# Substitutions in a nanobody directed at a bacterial cytotoxin

The site on this bacterial cytotoxin posed a mixed chemical problem: a binder had to cover exposed leucines, accommodate the charged helical residues beside them and satisfy the backbone of a neighbouring strand. All structures were computed, and each outcome came from comparing predicted interfaces rather than from measurement.

Target sequence: MELYFTEQFEAAYDKLTADEKRGVLKALNLLGDNPKYSSLYVKKMEGCRNIWEARSSKRVRMTFEMKGNVILLRNVGEHDRVLKNP

Starting nanobody (VHH): EVQLVESGGGLVQPGGSLRLSCAASRFNYDDALMYWVRQAPGKGLEWVSEIFGDEDSTKYPDSVKGRFTISRDNAKNTLYLQMNSLRPEDTAVYYCAAYVLEKSSGKLKVSYYRGQGTLVTVSS

Structure prediction before any mutation:
């Protein structure tokens, strides 16, 4: 998979703690290799057209769009905040 | 291209100490997860330490906690593993490795790098 990112994703990532960034880096590696890895818990978000959610850790989520072999990362952060602004 | 080159392995007696070095070239340490893994004869790879950022986040498995210390000198582009109170079961080839977040023109890639390893033998 080819990964791209929005300005929102970049800004949100830069605000994460070192431990959160560690988890996101591991999740991005898996997502780029195969979005179907069970540890990512990838699911389509209800009420959103073509927006998907992946788990970085218990509390940290990433949102993205997916088409073909391309993933556009949209947001990352605490679960409730990310779901309010995917 | 990123290269990782380990050094500092050798023969040491049980209870001894050894410091491994990993010279790293051409990557951004702020967005890198760096770590040491080891492979004992006939065994699989075992994770022994990791560091993210400027030493803000370090982790160790119980098998080495309290004896091994990972550190990084960004000015020298070098990762270290200080190994104290060495035991015969620490005998292995030790590899330096990294996952690096690379950003270019809105594109993002996580790249994996691993060195060739350095042999540590703990024996009387």
């Amino acid at each position: 998979m080819e990964l791209y990112f929005t300005e929102q994703f970049e800004a949100a990532y830069d605000k994460l703690t070192a431990d959160e960034k560690r988890g996101v880096l591991k999740a991005l590696n898996l997502l780029g290799d195969n979005p179907k890895y069970s540890s990512l818990y990838v699911k389509k978000m209800e009420g959103c057209r073509n927006i998907w959610e992946a788990r970085s850790s218990k509390r940290v989520r990433m949102t993205f769009e997916m088409k073909g072999n391309v993933i556009l990362l949209r947001n990352v952060g605490e679960h409730d905040r990310v779901l309010k602004n995917p | 291209e990123v290269q990782l080159v380990e050094s500092g392995g050798g023969l040491v007696q049980p209870g001894g100490s050894l410091r491994l070095s990993c010279a790293a070239s051409r990557f951004n340490y702020d967005d890198a997860l760096m770590y040491w893994v080891r492979q004992a004869p006939g065994k699989g790879l075992e994770w022994v330490s990791e560091i993210f950022g400027d030493e803000d986040s370090t982790k160790y498995p119980d098998s080495v906690k309290g004896r091994f210390t990972i550190s990084r000198d960004n000015a020298k582009n070098t990762l270290y593993l200080q190994m104290n109170s060495l035991r015969p079961e620490d005998t292995a080839v030790y590899y330096c490795a990294a996952y690096v977040l690379e950003k270019s023109s809105g594109k993002l890639k996580v790249s994996y790098y691993r060195g060739q390893g350095t042999l540590v033998t703990v024996s009387s």

Numbering is sequential along each chain and follows no antibody scheme. Residues belong to the nanobody unless assigned to the target.

In the starting model, CDR1 and CDR2 faced the helix bearing target R22 and K26, both of which formed salt bridges with binder E50. CDR3 covered target L25 and L28 and paired with the strand containing target L3 and F5. Each round modified the best design so far, termed the parent.

## Round 1: F52W

F52 in CDR2 lay against target A18, K21 and R22. F52W was judged a heavy loser for predicted binding. The variant could not be placed reliably, suggesting that the indole was too large for this stretch of helix. F52 was retained.

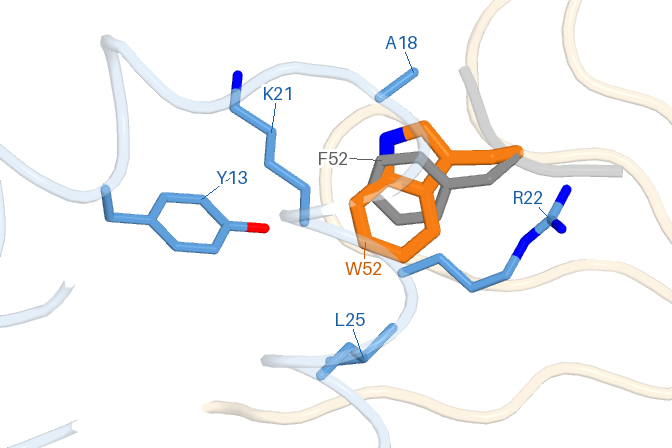
F52W overlaid on the parent's pose, with the old side chain gray, the new one orange and target Y13, A18, K21, R22 and L25 blue. Throughout, dashed lines are the polar contacts of just the one model drawn; the description keeps to bonds found in a majority of the models.

## Round 2: L108F

L108 in CDR3 hydrogen-bonded to target L3, backbone to backbone, and packed against target L3 and F5. Carrying L108F, the nanobody was predicted to bind more weakly than the parent, which was kept. No dependable binding geometry emerged, perhaps because a rigid ring crowded the paired strands.

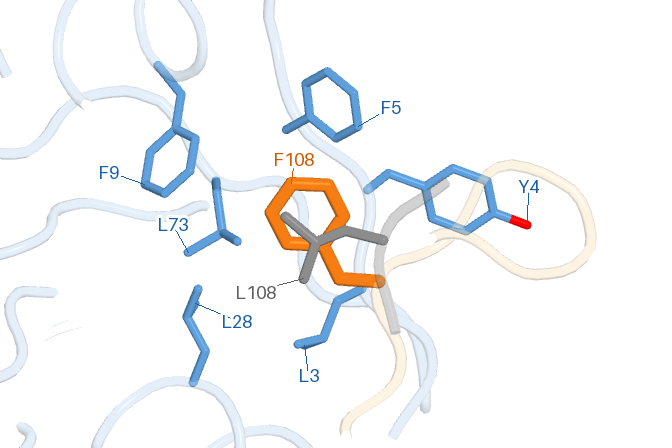
L108F overlaid on the parent's pose near target L3, F5, F9, L28 and L73.

## Round 3: L108I

The same leucine, adjoining target L3 and F5, was replaced by its isomer. Grafting L108I onto the parent improved its modelled grip, and the variant became the new parent.

I108 preserved the leucine's contacts. Elsewhere, K59 gained a salt bridge to target D19, Y99 reached target K26 and the V110 backbone bonded to target N29, while S57 lost target D19 and L101 lost target Y13. The preference of β-branched residues for extended backbones may have steadied the strand pairing.

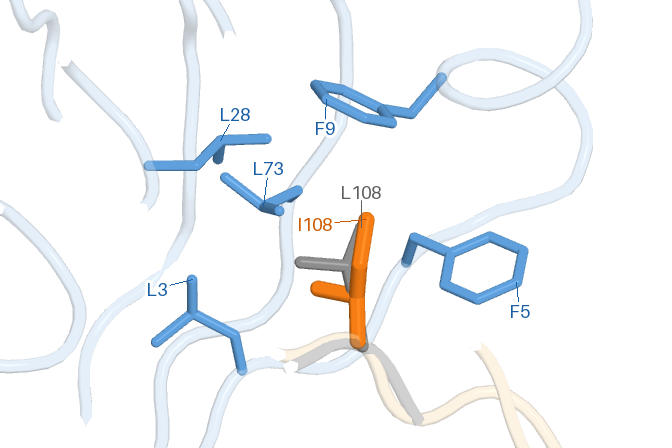
L108I among target L3, F5, F9, L28 and L73.

## Round 4: Y99W/G106E

In CDR3, Y99 rested on target K26 and N29, and G106 paired with the backbone of target F5. Were Y99W/G106E adopted, the target would be expected to be held far more weakly, so neither was kept. The pose was uncertain. Added bulk at 99 or a carboxylate near target E10 could have been responsible, but the effects were not separated.

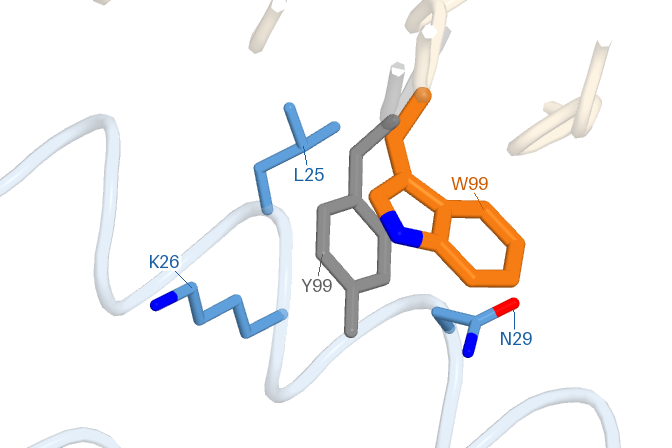
Y99W beside target L25, K26 and N29.

## Round 5: K109S

K109 in CDR3 made no persistent contact with the target. K109S was rated neutral for predicted binding and was not retained. Serine likewise stayed out of the interface, which probably explained the tolerance. L101 regained target Y13, while K107 lost its salt bridge to target E2.

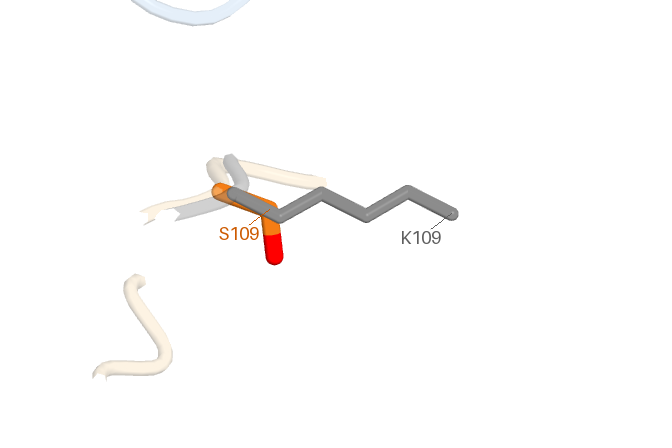
K109S, with no target residue near enough to draw.

## Round 6: F52I/T58A/S105G/G106R

In CDR2, F52 covered target A18, K21, R22 and L25, and T58 grazed target R22. In CDR3, S105 had no regular partner and G106 bonded to the backbone of target F5. With F52I/T58A/S105G/G106R, the nanobody was predicted to be a stronger binder, and all four were carried forward.

I52 contacted only target A18 and K21, A58 made no lasting contact, and G105 brushed target F5. R106 kept the strand pairing and added packing on target F5, hydrogen bonds to the backbone of target F5 and T6, and a salt bridge to target E10. K107 lost its bridge to target E2. The arginine was a plausible contributor, although no variant isolated it.

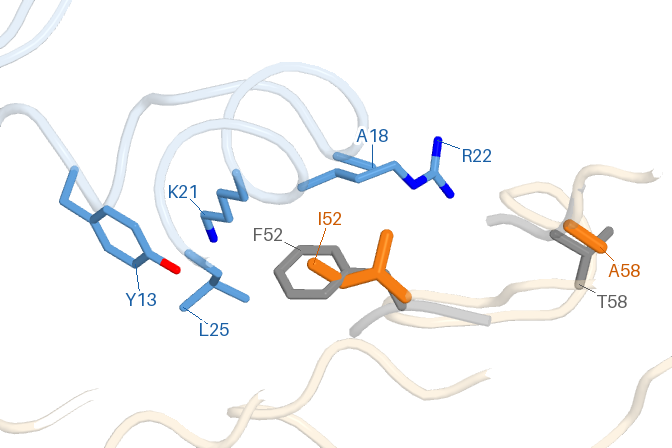
F52I and T58A with target Y13, A18, K21, R22 and L25.

## Round 7: L101W

L101 in CDR3 sat against target Y13 and L25. Introducing L101W left the computed grip essentially unchanged, and the parent stood. The indole additionally reached target L28, R106 engaged target E7 and K107 bridged to target E2, but K103 lost its salt bridge to target E10. The position appeared to tolerate bulk without rewarding it.

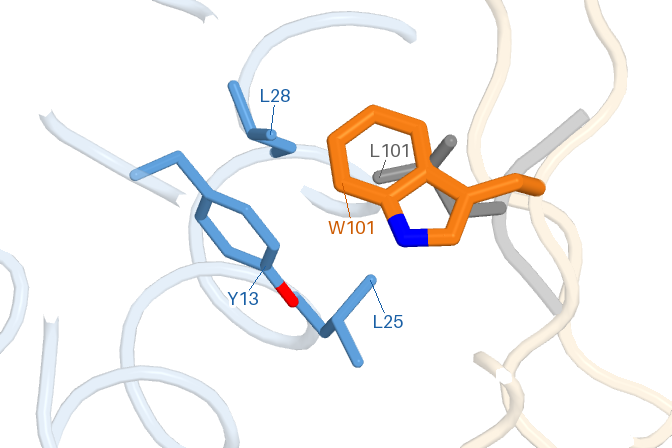
L101W beside target Y13, L25 and L28.

## Round 8: K107I

K107 in CDR3 lay across target E2 and Y4. With K107I in place, the target was predicted to be held about equally tightly, so lysine stayed. I107 touched only target Y4, and E50 gained a salt bridge to target K26. The charge at 107 therefore seemed dispensable.

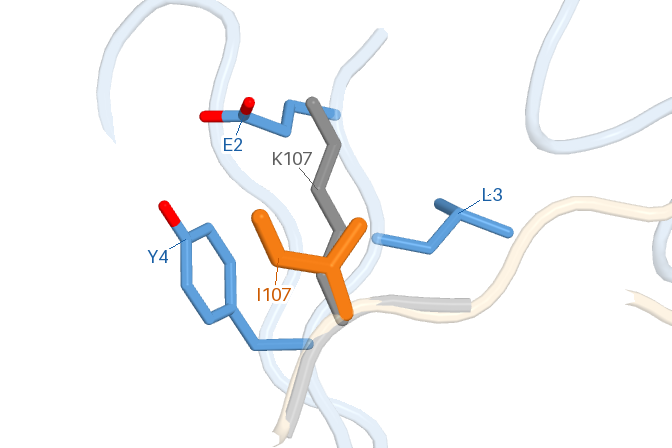
K107I alongside target E2, L3 and Y4.

## Round 9: K59R

K59 in CDR2 formed a salt bridge with target D19 while leaning on the like-charged target R22. K59R counted as neutral for modelled binding and was set aside. Arginine remained against target R22 but lost the bridge, suggesting that this ion pair contributed little overall.

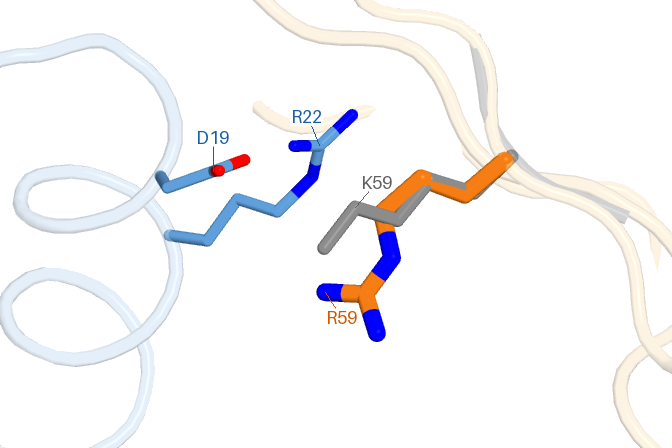
K59R near target D19 and R22.

## Round 10: A32K/L101M/R106L/V110M

A32 in CDR1 skimmed target L25, L101 contacted target Y13 and L25, and R106 engaged target F5, T6 and E10. V110 in CDR3 covered target L25, L28 and N29. Bearing A32K/L101M/R106L/V110M, the nanobody was predicted to be a far weaker binder, and the set was discarded.

K32 and M101 made the same contacts as their predecessors, and E50 gained a bridge to target K26. However, L106 retained only the backbone pairing, and M110 lost the backbone hydrogen bond to target N29. These losses offered a likely explanation without singling out one substitution.

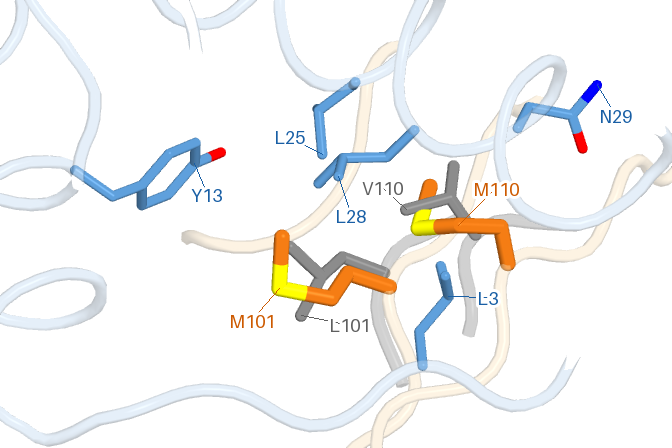
V110M and L101M with target L3, Y13, L25, L28 and N29.

## Round 11: L33Y

L33 in CDR1 nestled against target R22 and K26. Grafting L33Y onto the parent loosened its predicted grip, so leucine was kept. Tyrosine touched the same residues, while R106 reached target E7 and K107 bridged to target E2. These contacts did not explain the decline.

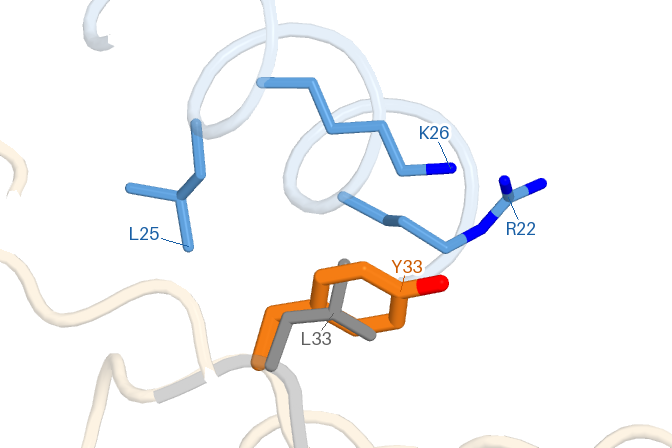
L33Y beside target R22, L25 and K26.

## Round 12: L33F/Y99I/L101Y/V110M

L33, Y99, L101 and V110 together covered the helical face formed by target R22, L25, K26, L28 and N29, with L101 also touching target Y13. Adopting L33F/Y99I/L101Y/V110M would, by prediction, have left the target far more weakly held, and the parent was retained. No trustworthy pose was obtained. Reshaping so much of the packing surface at once may have spoiled its fit.

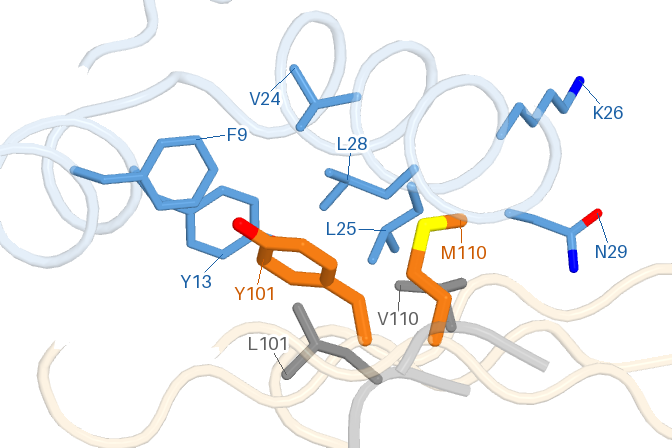
V110M and L101Y overlaid on the parent's pose near target Y13, L25, K26, L28 and N29.

## Round 13: L101P/K107Y/I108F/V110L

Within CDR3, L101 met target Y13 and L25; K107 met target E2 and Y4; I108 met target L3, F5 and L73; and V110 met target L25, L28 and N29. L101P/K107Y/I108F/V110L amounted to a large loss in predicted binding and was dropped.

The binding mode was unresolved. Phenylalanine at 108 had already been unfavorable alone, and proline could have distorted the loop, but their individual shares were unknown.

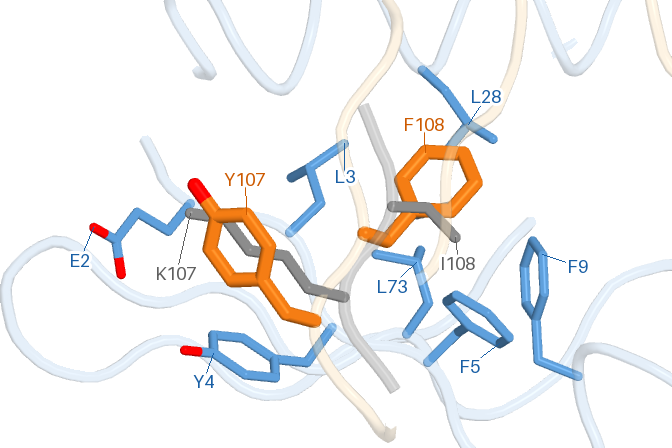
I108F and K107Y with target E2, L3, Y4, F5 and L73.

## Round 14: L33F/L101I

L33 adjoined target R22 and K26, and L101 adjoined target Y13 and L25. Carrying L33F/L101I, the nanobody was expected to bind more weakly, and the pair was rejected. Both positions kept their partners, and R106 and K107 gained salt bridges to target E7 and E2, respectively. The contacts thus gave no explanation, although the resemblance to L33Y hinted that a ring at 33 fitted poorly.

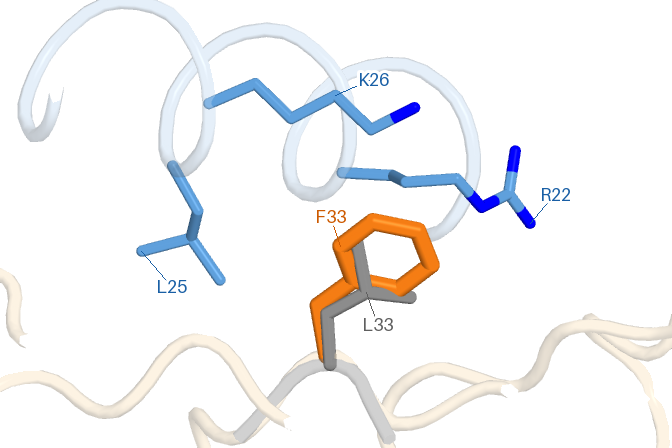
L33F beside target R22, L25 and K26.

## Round 15: L33K

The leucine lying against target R22 and K26 was exchanged for lysine. Placing L33K on the parent greatly loosened its modelled grip, and L33 remained. The variant had no well-defined pose. Leucine could pack on the aliphatic stems of those basic residues, whereas lysine was probably repelled by their charged ends.

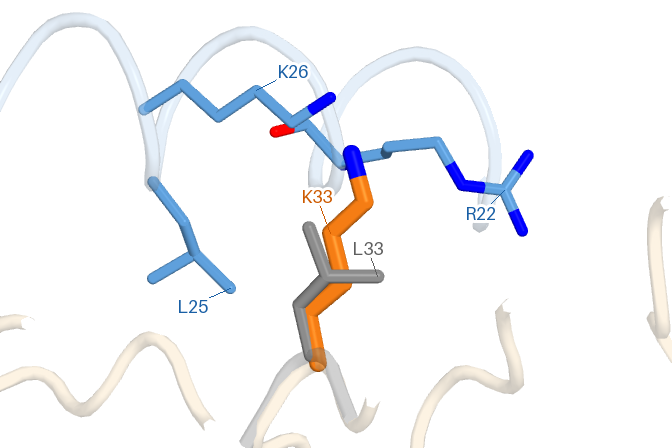
L33K overlaid on the parent's pose near target R22, L25 and K26.

## Round 16: Y29F

Y29 in CDR1 had no consistent contact with the target. With Y29F in place, the target was predicted to be held more tightly, and this variant became the parent. F29 also stayed outside the interface, but target K26 gained a hydrogen bond from binder Y35 and a salt bridge from binder E50. Removing the hydroxyl may have acted indirectly, by adjusting the loop.

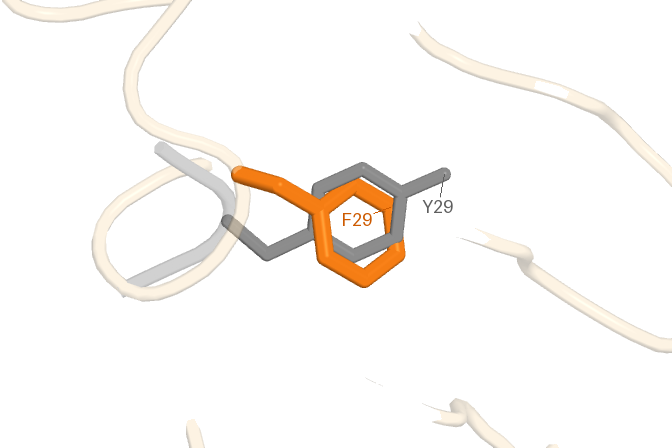
Y29F, with no target residue within drawing distance.

## Round 17: Y35R/L101V

Y35 in CDR1 hydrogen-bonded to target K26, and L101 rested on target Y13 and L25. Y35R/L101V was judged a winner for predicted binding, and both were carried forward. R35 lost the hydrogen bond and placed a like charge near target K26, while V101 touched only target L25. These contacts did not account for the gain, and neither substitution was tested alone.

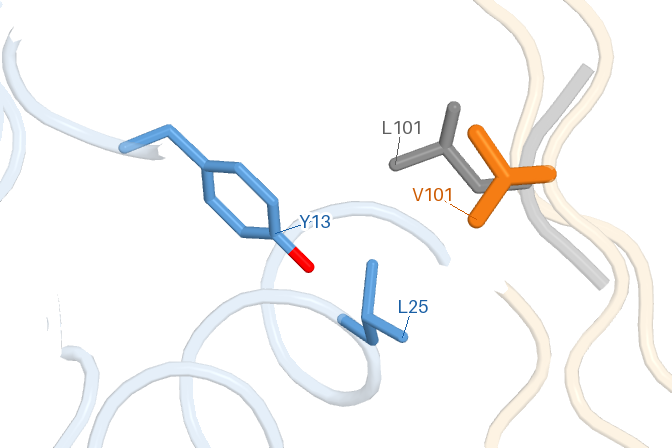
L101V beside target Y13 and L25.

## Round 18: Y99F

Y99 lay against target K26 and N29. Carrying Y99F, the nanobody was predicted to bind much like the parent, so tyrosine was kept. F99 preserved the same packing, implying that the hydroxyl added little.

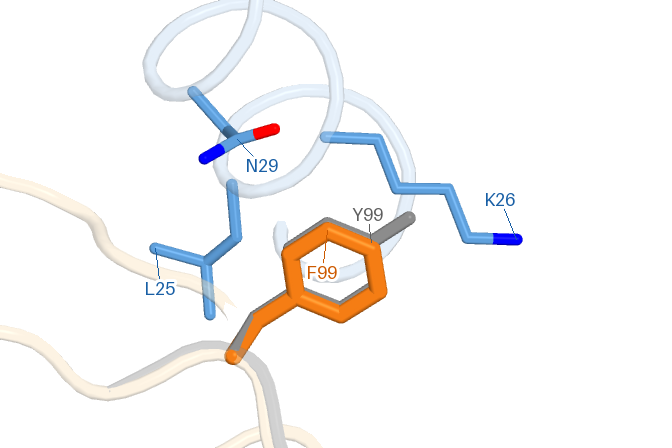
Y99F beside target L25, K26 and N29.

## The resulting design and the preferences of the site

The best design was that of round 17, which carried Y29F/Y35R/F52I/T58A/L101V/S105G/G106R/L108I. Its interface was modelled with confidence, and its predicted binding was far better than that of the starting nanobody.

Final sequence: EVQLVESGGGLVQPGGSLRLSCAASRFNFDDALMRWVRQAPGKGLEWVSEIIGDEDSAKYPDSVKGRFTISRDNAKNTLYLQMNSLRPEDTAVYYCAAYVVEKSGRKIKVSYYRGQGTLVTVSS

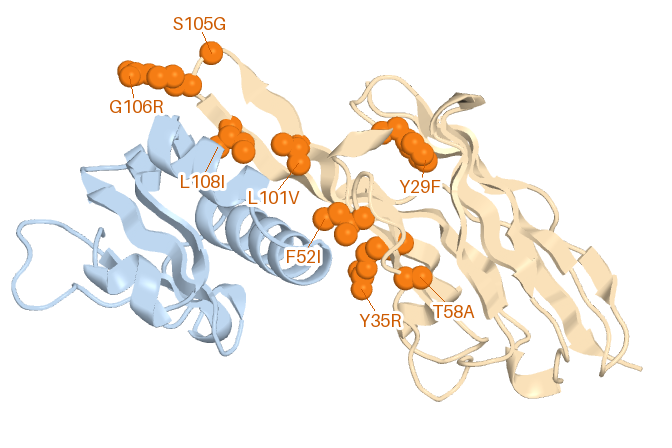
The final complex, with the target pale blue, the nanobody pale orange and the side chains that differ from the start as orange spheres.

Along the target's strand, the predictions favored backbone pairing through CDR3 positions 106 and 108. Isoleucine was preferred to leucine at 108, against target L3 and F5. Basic residues appeared to suit the region around target E10, where binder K103 formed a salt bridge. R106 arrived in a favorable set and was removed in a very unfavorable one, although only its backbone bond persisted in the final model.

On the helix, the favored design used compact aliphatic residues at 33, 52, 101 and 110, a ring at 99 that could be tyrosine or phenylalanine, and E50 opposite target R22 and K26. F29 seemed to help from outside the interface, while single substitutions at 59, 101, 107 and 109 made little difference.

The predictions argued against tryptophan at 52, phenylalanine at 108, and an aromatic ring or especially lysine at 33. Every combination that enlarged V110 or placed tryptophan or isoleucine at 99 also fared far worse, although those substitutions were never isolated.